Engineer: The target is a ubiquitin-like domain-containing protein from Pentapetalae: MAKLKVAGAWVGVLEVELDNWTVPMLRAEVARRSNLGTESINLISAGKVLRDDDGSQKLSQLGLKNNSKVLSSRVAVDEGKSLKAKFLAEEERIARLARLNGLGAEAASLPSSQQGVLGD

The starting minibinder is: SEEEDLSEEERRFFRILRGFIRYAARRGLLSPEVTRDLQRFSRSAANPYNLFYVMRDMLGLESEDEFFRLLRIFLRQ

Computed backbone of the complex, before any changes:
């Protein structure tokens, strides 16, 4: 038995058999604990998404070890479409406020290298 | 993150999110271990929306709006 430290959509420690468990098994356990569908979960370890959807490799073959960290996240069903709209709306809001205030937009200032939501 | 066809708004959003990781680490909102994992993932994420949702969940936030509020605070720096 090894311990995986999970963070993100579910926070906790899982006891797993690294040489017997596969990514689909790990995903199913995280999904069960977070009360999410398995298709709604991404798992990330060492900066890489764990993809082996067919379960052809064991967790040990993917480099997971005792006390390895795994990030979990809920996958956006709409591929982030609503978030993109919110981001663009925020950029428009910032630009509109700057036009109305002229000089009064200093509280929202942003270095030019981080141009985006705050624009000017 | 290796995709060469990211839109201009996607590139801006990536820059904002990566800057926020450093900011959140300085403010103690992320542990050092989580910070390293997020920084590593930020280089491999396919688009900024995937990164955003991972970050939201790592921060323990319920909603997009809660995280977006934190982003607005960061951007006022």

Analyst: All structures and binding outcomes here are computed by a model, not measured.

Engineer: The first step mutates the binder from Y to F at position 49. What does that do?

Analyst: Y49, in helix 3, rests against the target's L83 and K84. Predicted binding is reduced, so the starting design remains the parent. The model cannot place the variant reliably. Only a hydroxyl is removed, and the contacts don't explain why it matters.

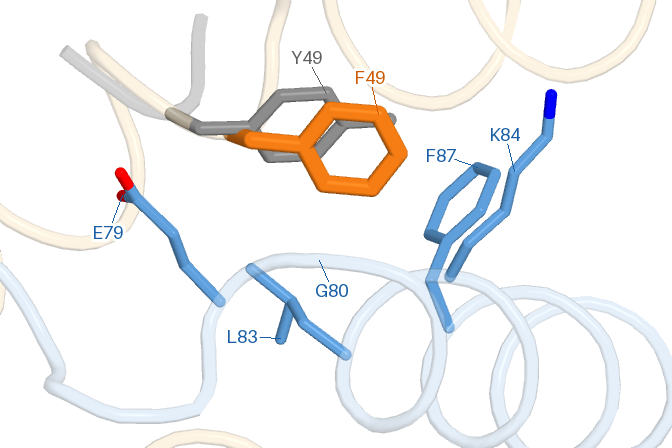
Y to F at position 49 near target L83, K84 and F87, with the old side chain gray, the new one orange and target residues blue. Here and below, any dashes link polar atoms that lie close in one sampled model; only those that persist from model to model count as bonds in the text.

Engineer: What about E to D at position 33, with R to Y at 56?

Analyst: E33, in helix 2, lies against target K69, while R56 in helix 3 grazes target R74. The pair is expected to hurt and is dropped. No dependable pose emerges. Aspartate may be too short to reach the lysine, but the tyrosine could also be responsible.

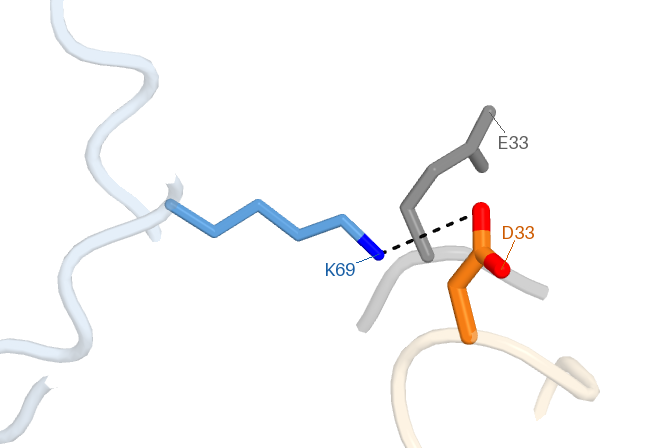
E to D at position 33, beside target K69.

Engineer: And Y to N at position 53, with V to H at 54?

Analyst: In helix 3, Y53 covers target A76 and L83, and V54 meets target I44. This variant is far less likely to bind, by the model, and the parent stays. Its placement is uncertain, but both mutations put polar groups against nonpolar surface, which probably weakens the packing.

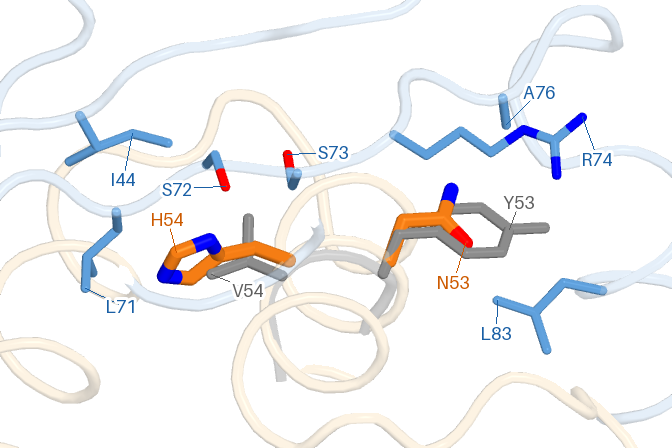
Y to N at position 53 and V to H at 54, overlaid on the parent's pose near target I44, A76 and L83.

Engineer: Next is F to S at position 68 and R to L at 72.

Analyst: Both sit in helix 4. F68 contacts target K86, F87 and E90, and R72 forms a salt bridge with E90, close to the target's positive R93. The modelled interface deteriorates sharply, so neither is kept. Without a trustworthy pose, I can only suspect the lost ring, the lost charge pair, or both.

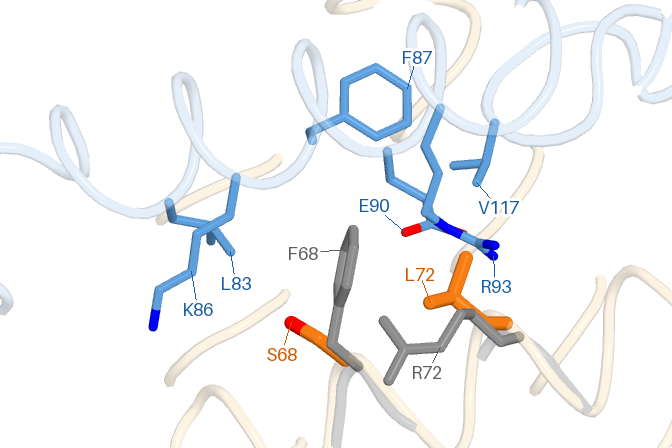
F to S at position 68 and R to L at 72, overlaid on the parent's pose near target K86, F87 and E90.

Engineer: How does D to E at position 37 fare?

Analyst: D37, in helix 2, touches target L71. Predicted binding is greatly improved, and this becomes the parent. E37 keeps L71, reaches target K69 and hydrogen-bonds to the backbone of target A46. Nearby, binder E33 gains a salt bridge to target K5. The extra methylene seems to supply reach while preserving the charge.

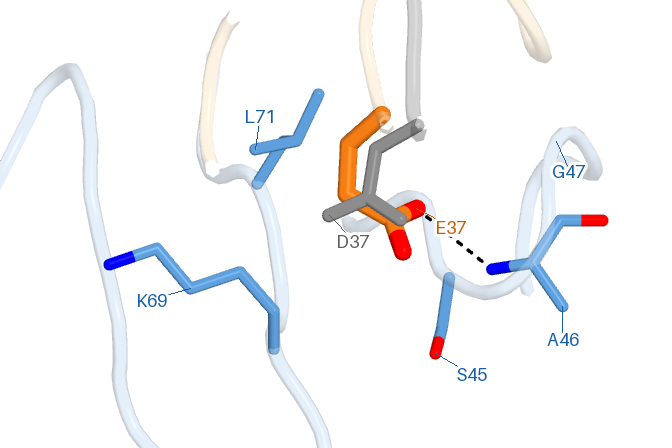
D to E at position 37, among target A46, K69 and L71.

Engineer: Now I to V at position 16, F to L at 52, R to K at 56 and D to N at 57?

Analyst: I16 in helix 1 touches target F87, and F52 in helix 3 touches target L83. R56 sits near the like-charged target R74, whereas D57 binds that arginine through a salt bridge and a backbone hydrogen bond. The set is expected to hurt badly and is discarded. The binder has no clear placement. Neutralizing D57 is a plausible cause, though it isn't isolated.

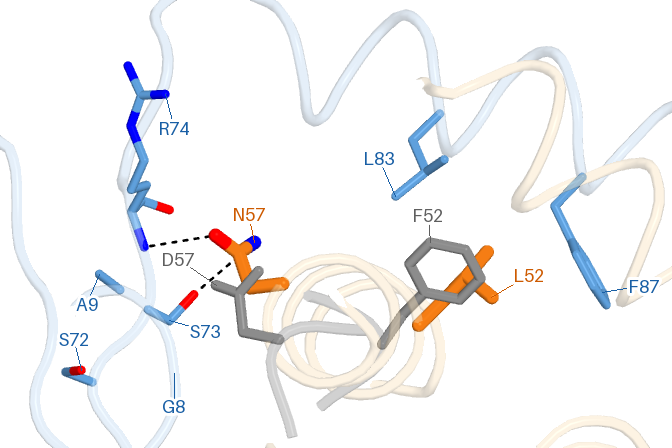
D to N at position 57 and F to L at 52, near target G8, R74 and L83.

Engineer: What of E to I at position 37, with R to Y at 72?

Analyst: E37 has its contacts with target A46, K69 and L71, and R72 still pairs with target E90. Predicted binding falls steeply, leaving the parent in place. The pose is unresolved, but isoleucine's side chain cannot hydrogen-bond and tyrosine cannot form the salt bridge, so either loss could contribute.

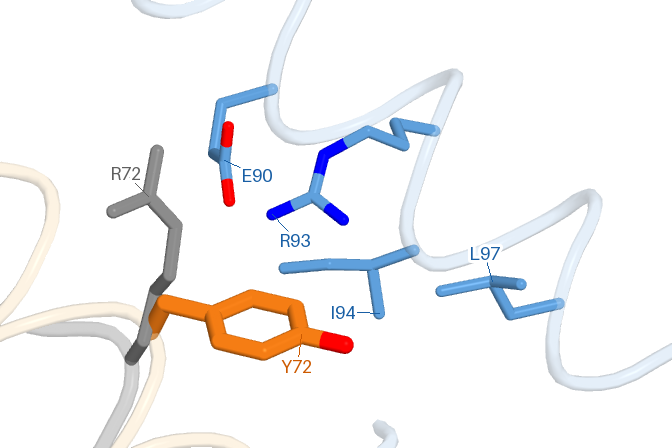
R to Y at position 72, near target E90, R93 and I94.

Engineer: Then I to V at position 16, with F to Y at 41?

Analyst: I16 leans on target F87, and F41 in helix 2 lies over target I44, G47 and V49. The modelled interface improves, and both are carried forward. V16 still reaches F87, while Y41 keeps I44 and G47 but leaves V49. Elsewhere, binder R76 gains a salt bridge to target E90. A small shift in seating may explain the gain, but neither mutation can be credited alone.

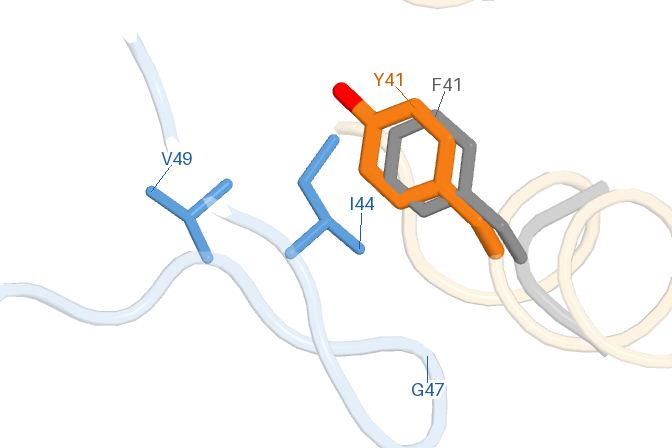
F to Y at position 41, beside target I44, G47 and V49.

Engineer: What happens with E to V at position 33?

Analyst: E33 now forms salt bridges with target K5 and K69. By the model, the variant is much less likely to bind, so glutamate stays. Valine still touches K69 but cannot pair with either charge, and hydrogen bonds from binder E62 and E64 also disappear. These lysines appear to favor an acidic partner.

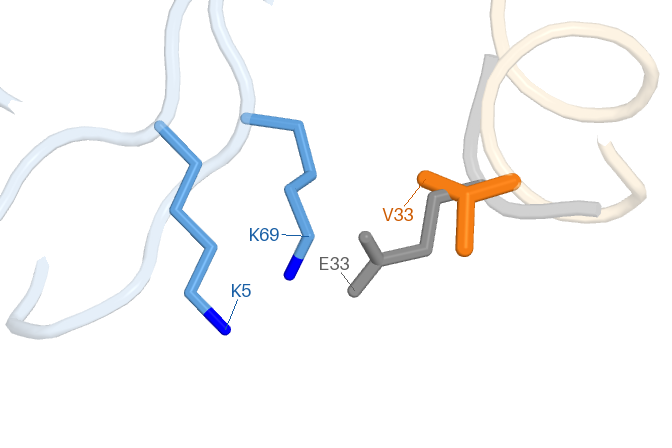
E to V at position 33, near target K5 and K69.

Engineer: And V to Y at position 54?

Analyst: V54 nestles against target I44 and S73. Predicted binding is greatly reduced, and valine is retained. No convincing pose is found. Tyrosine is probably too bulky here, which would also fit the earlier variant containing histidine.

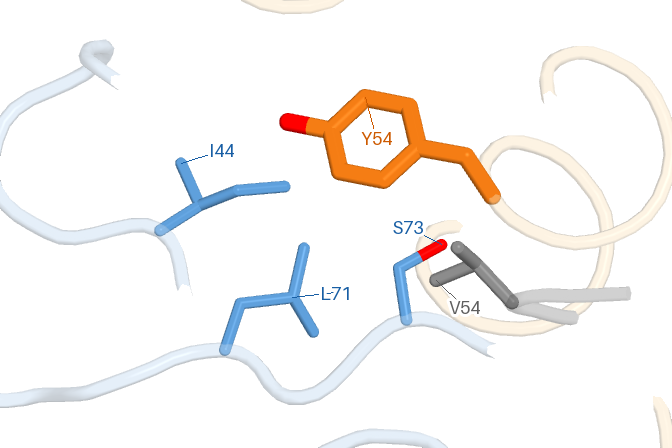
V to Y at position 54, among target I44, L71 and S73.

Engineer: This step combines V to D at position 34, R to K at 56, D to I at 57 and E to R at 62.

Analyst: V34 in helix 2 brushes target A7 and K69. The others gather at target R74: R56 nearby, D57 with its salt bridge and hydrogen bond, and the loop residue E62 with a backbone hydrogen bond. The modelled interface deteriorates severely, and the parent stands. D34 pairs with K69, but binder E33 loses its salt bridges. I57 keeps only packing on target G8 and S73, and K56 and R62 make no lasting contact. Losing the hold on R74 is a likely contributor.

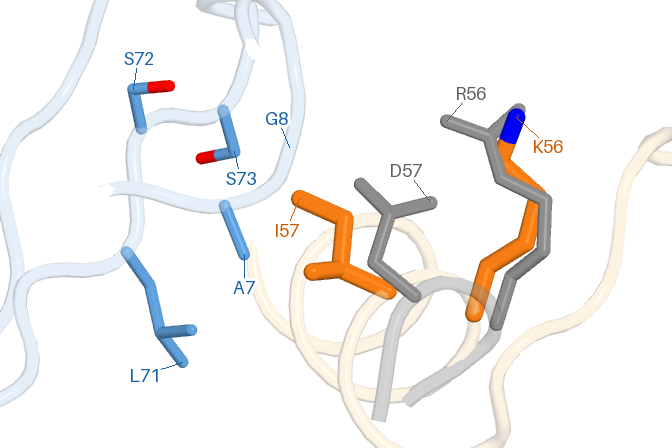
D to I at position 57 and R to K at 56, with the parent overlaid on the new pose near target A7, G8 and S73.

Engineer: How about V to D at position 34, N to Q at 50, L to M at 75 and R to M at 76?

Analyst: V34 again brushes target A7 and K69, and N50 has no persistent contact. In helix 4, L75 skims target E90 and I94, while R76 pairs with E90 near the like-charged R93. Together they are expected to help, and they enter the parent. D34 takes over the K69 salt bridge from binder E33, and Q50 stays uninvolved. M75 lies on target F87 and I94, and M76 also meets I94. Flexible nonpolar chains plausibly suit that hydrophobic helix face, though the credit can't be divided.

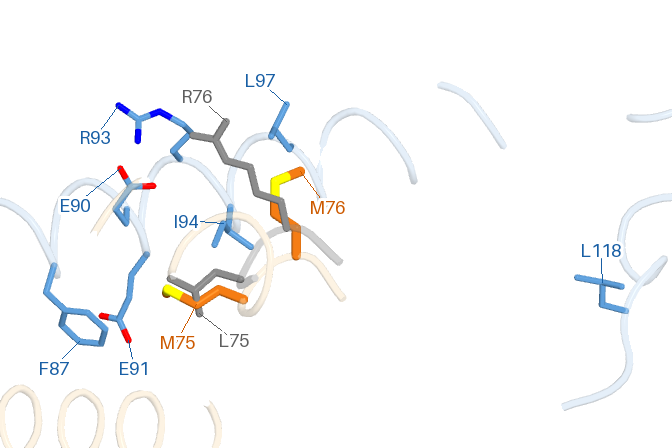
L to M at position 75 and R to M at 76, along target F87, E90, R93 and I94.

Engineer: What follows from F to T at position 13, with R to P at 72?

Analyst: F13 in helix 1 touches target F87, and R72 now lies against target R93. Predicted binding is essentially unchanged, so the parent is kept. T13 still meets F87, and P72 just grazes target E90. Binder Y49 and F52 pick up F87 as R12 and V16 lose it, which may compensate. Proline usually strains a helix, so its tolerance here deserves caution.

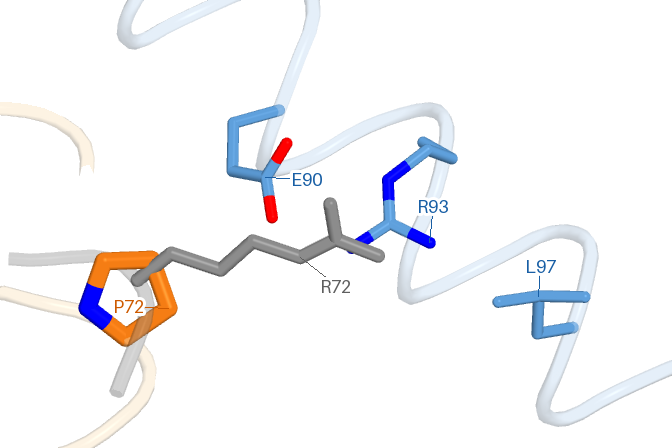
R to P at position 72, near target E90, R93 and L97.

Engineer: And D to T at position 57, with M to F at 58?

Analyst: D57 spans target G8, A9, S73 and R74, and its helix 3 neighbor M58 fits against target A7, G8 and L71. This pair makes binding far less likely, by the model, and is set aside. T57 loses R74 and only skims A7 and G8, while F58 retains just L71. Binder E33 and E37 also come away from target K69. The missing charge and the rigid ring may both unseat this region.

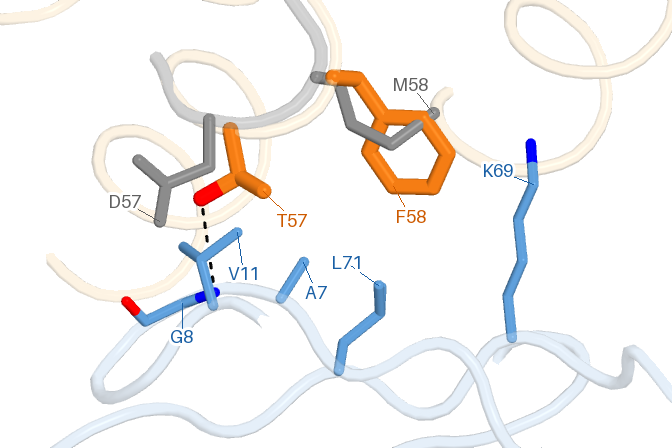
D to T at position 57 and M to F at 58, with the parent overlaid on the new pose near target A7, G8 and L71.

Engineer: What does F to L at position 13 do?

Analyst: F13 rests on target F87. The modelled interface holds about level, and the parent remains. Leucine makes the same contact, suggesting, as threonine did, that an aromatic ring is unnecessary here.

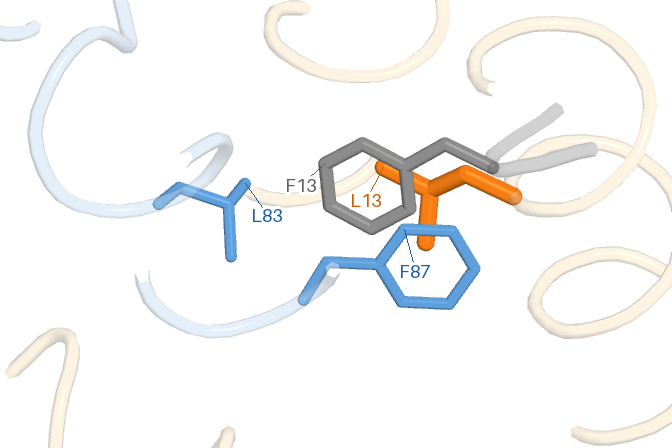
F to L at position 13, near target L83 and F87.

Engineer: And S to Q at position 44?

Analyst: Binder S44, in helix 2, hydrogen-bonds to the backbone of target G47. Little difference in binding is expected, so serine stays. Glutamine lies against G47 without that bond, so the bond seems replaceable by packing.

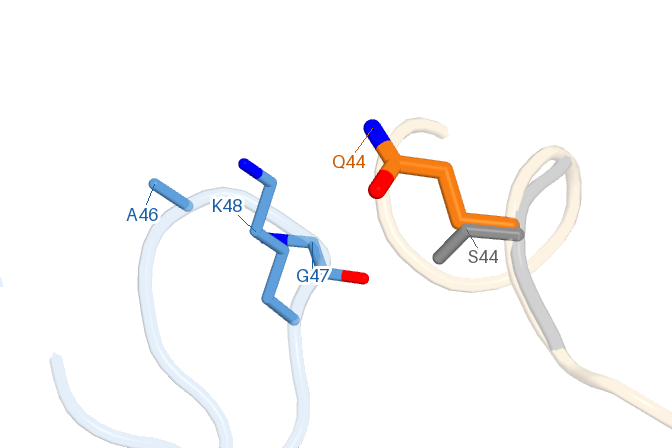
S to Q at position 44, beside target A46, G47 and K48.

Engineer: What about D to L at position 34, R to Y at 56, E to D at 62 and F to Q at 68?

Analyst: D34 pairs with target K69, R56 and E62 sit near target R74, and F68 covers target L83, K86 and F87. Predicted binding drops heavily, and the set is rejected. The model finds no firm placement. Losing the salt bridge or the ring could explain it, although tyrosine at 56 also appeared in an earlier losing pair.

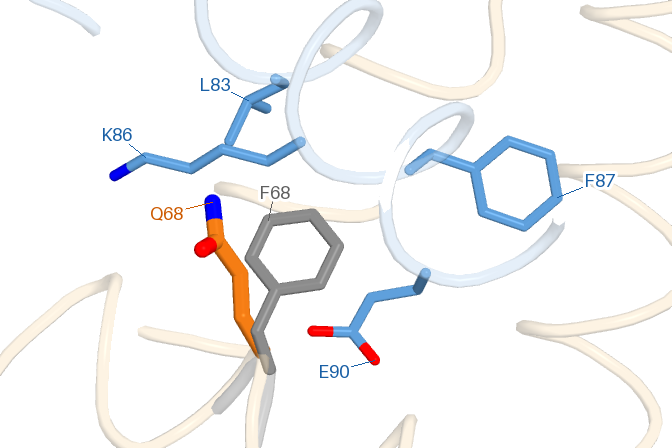
F to Q at position 68, overlaid on the parent's pose near target L83, K86 and F87.

Engineer: Which design comes out best overall?

Analyst: The current parent, which has a confident modelled interface and is predicted to be far more likely to bind than the start. It carries V16, D34, E37, Y41, Q50, M75 and M76: SEEEDLSEEERRFFRVLRGFIRYAARRGLLSPEDTRELQRYSRSAANPYQLFYVMRDMLGLESEDEFFRLLRIFMMQ

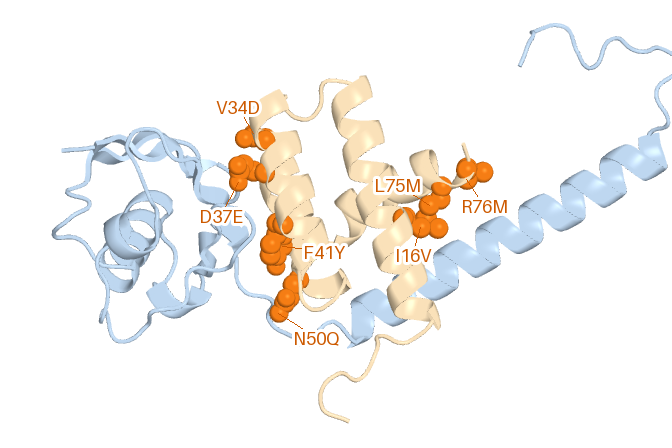
The final complex, with the target pale blue, the binder pale orange and side chains that differ from the start as orange spheres.

Engineer: So what does this target want from a binder?

Analyst: The predictions favor acidic side chains facing the target's K5, K69 and R74. Binder E33 and E37 have the clearest support, from single mutations, while the case for D34 and D57 rests on combinations.

They also favor nonpolar packing on two surfaces. On the target's sheet and its loops, that means a compact valine at binder position 54, an aromatic ring at 41 and methionine at 58. Along the target's helix at L83, F87 and I94, it means binder Y49, F52, Y53 and F68, with methionines at 75 and 76, though of these only Y49 is tested alone.

Binder positions 13 and 44 look tolerant, as does 72 in the final background. The predictions argue against removing the key acids, enlarging V54 or dropping the hydroxyl of Y49, and more tentatively against polar replacements for Y53 and F68.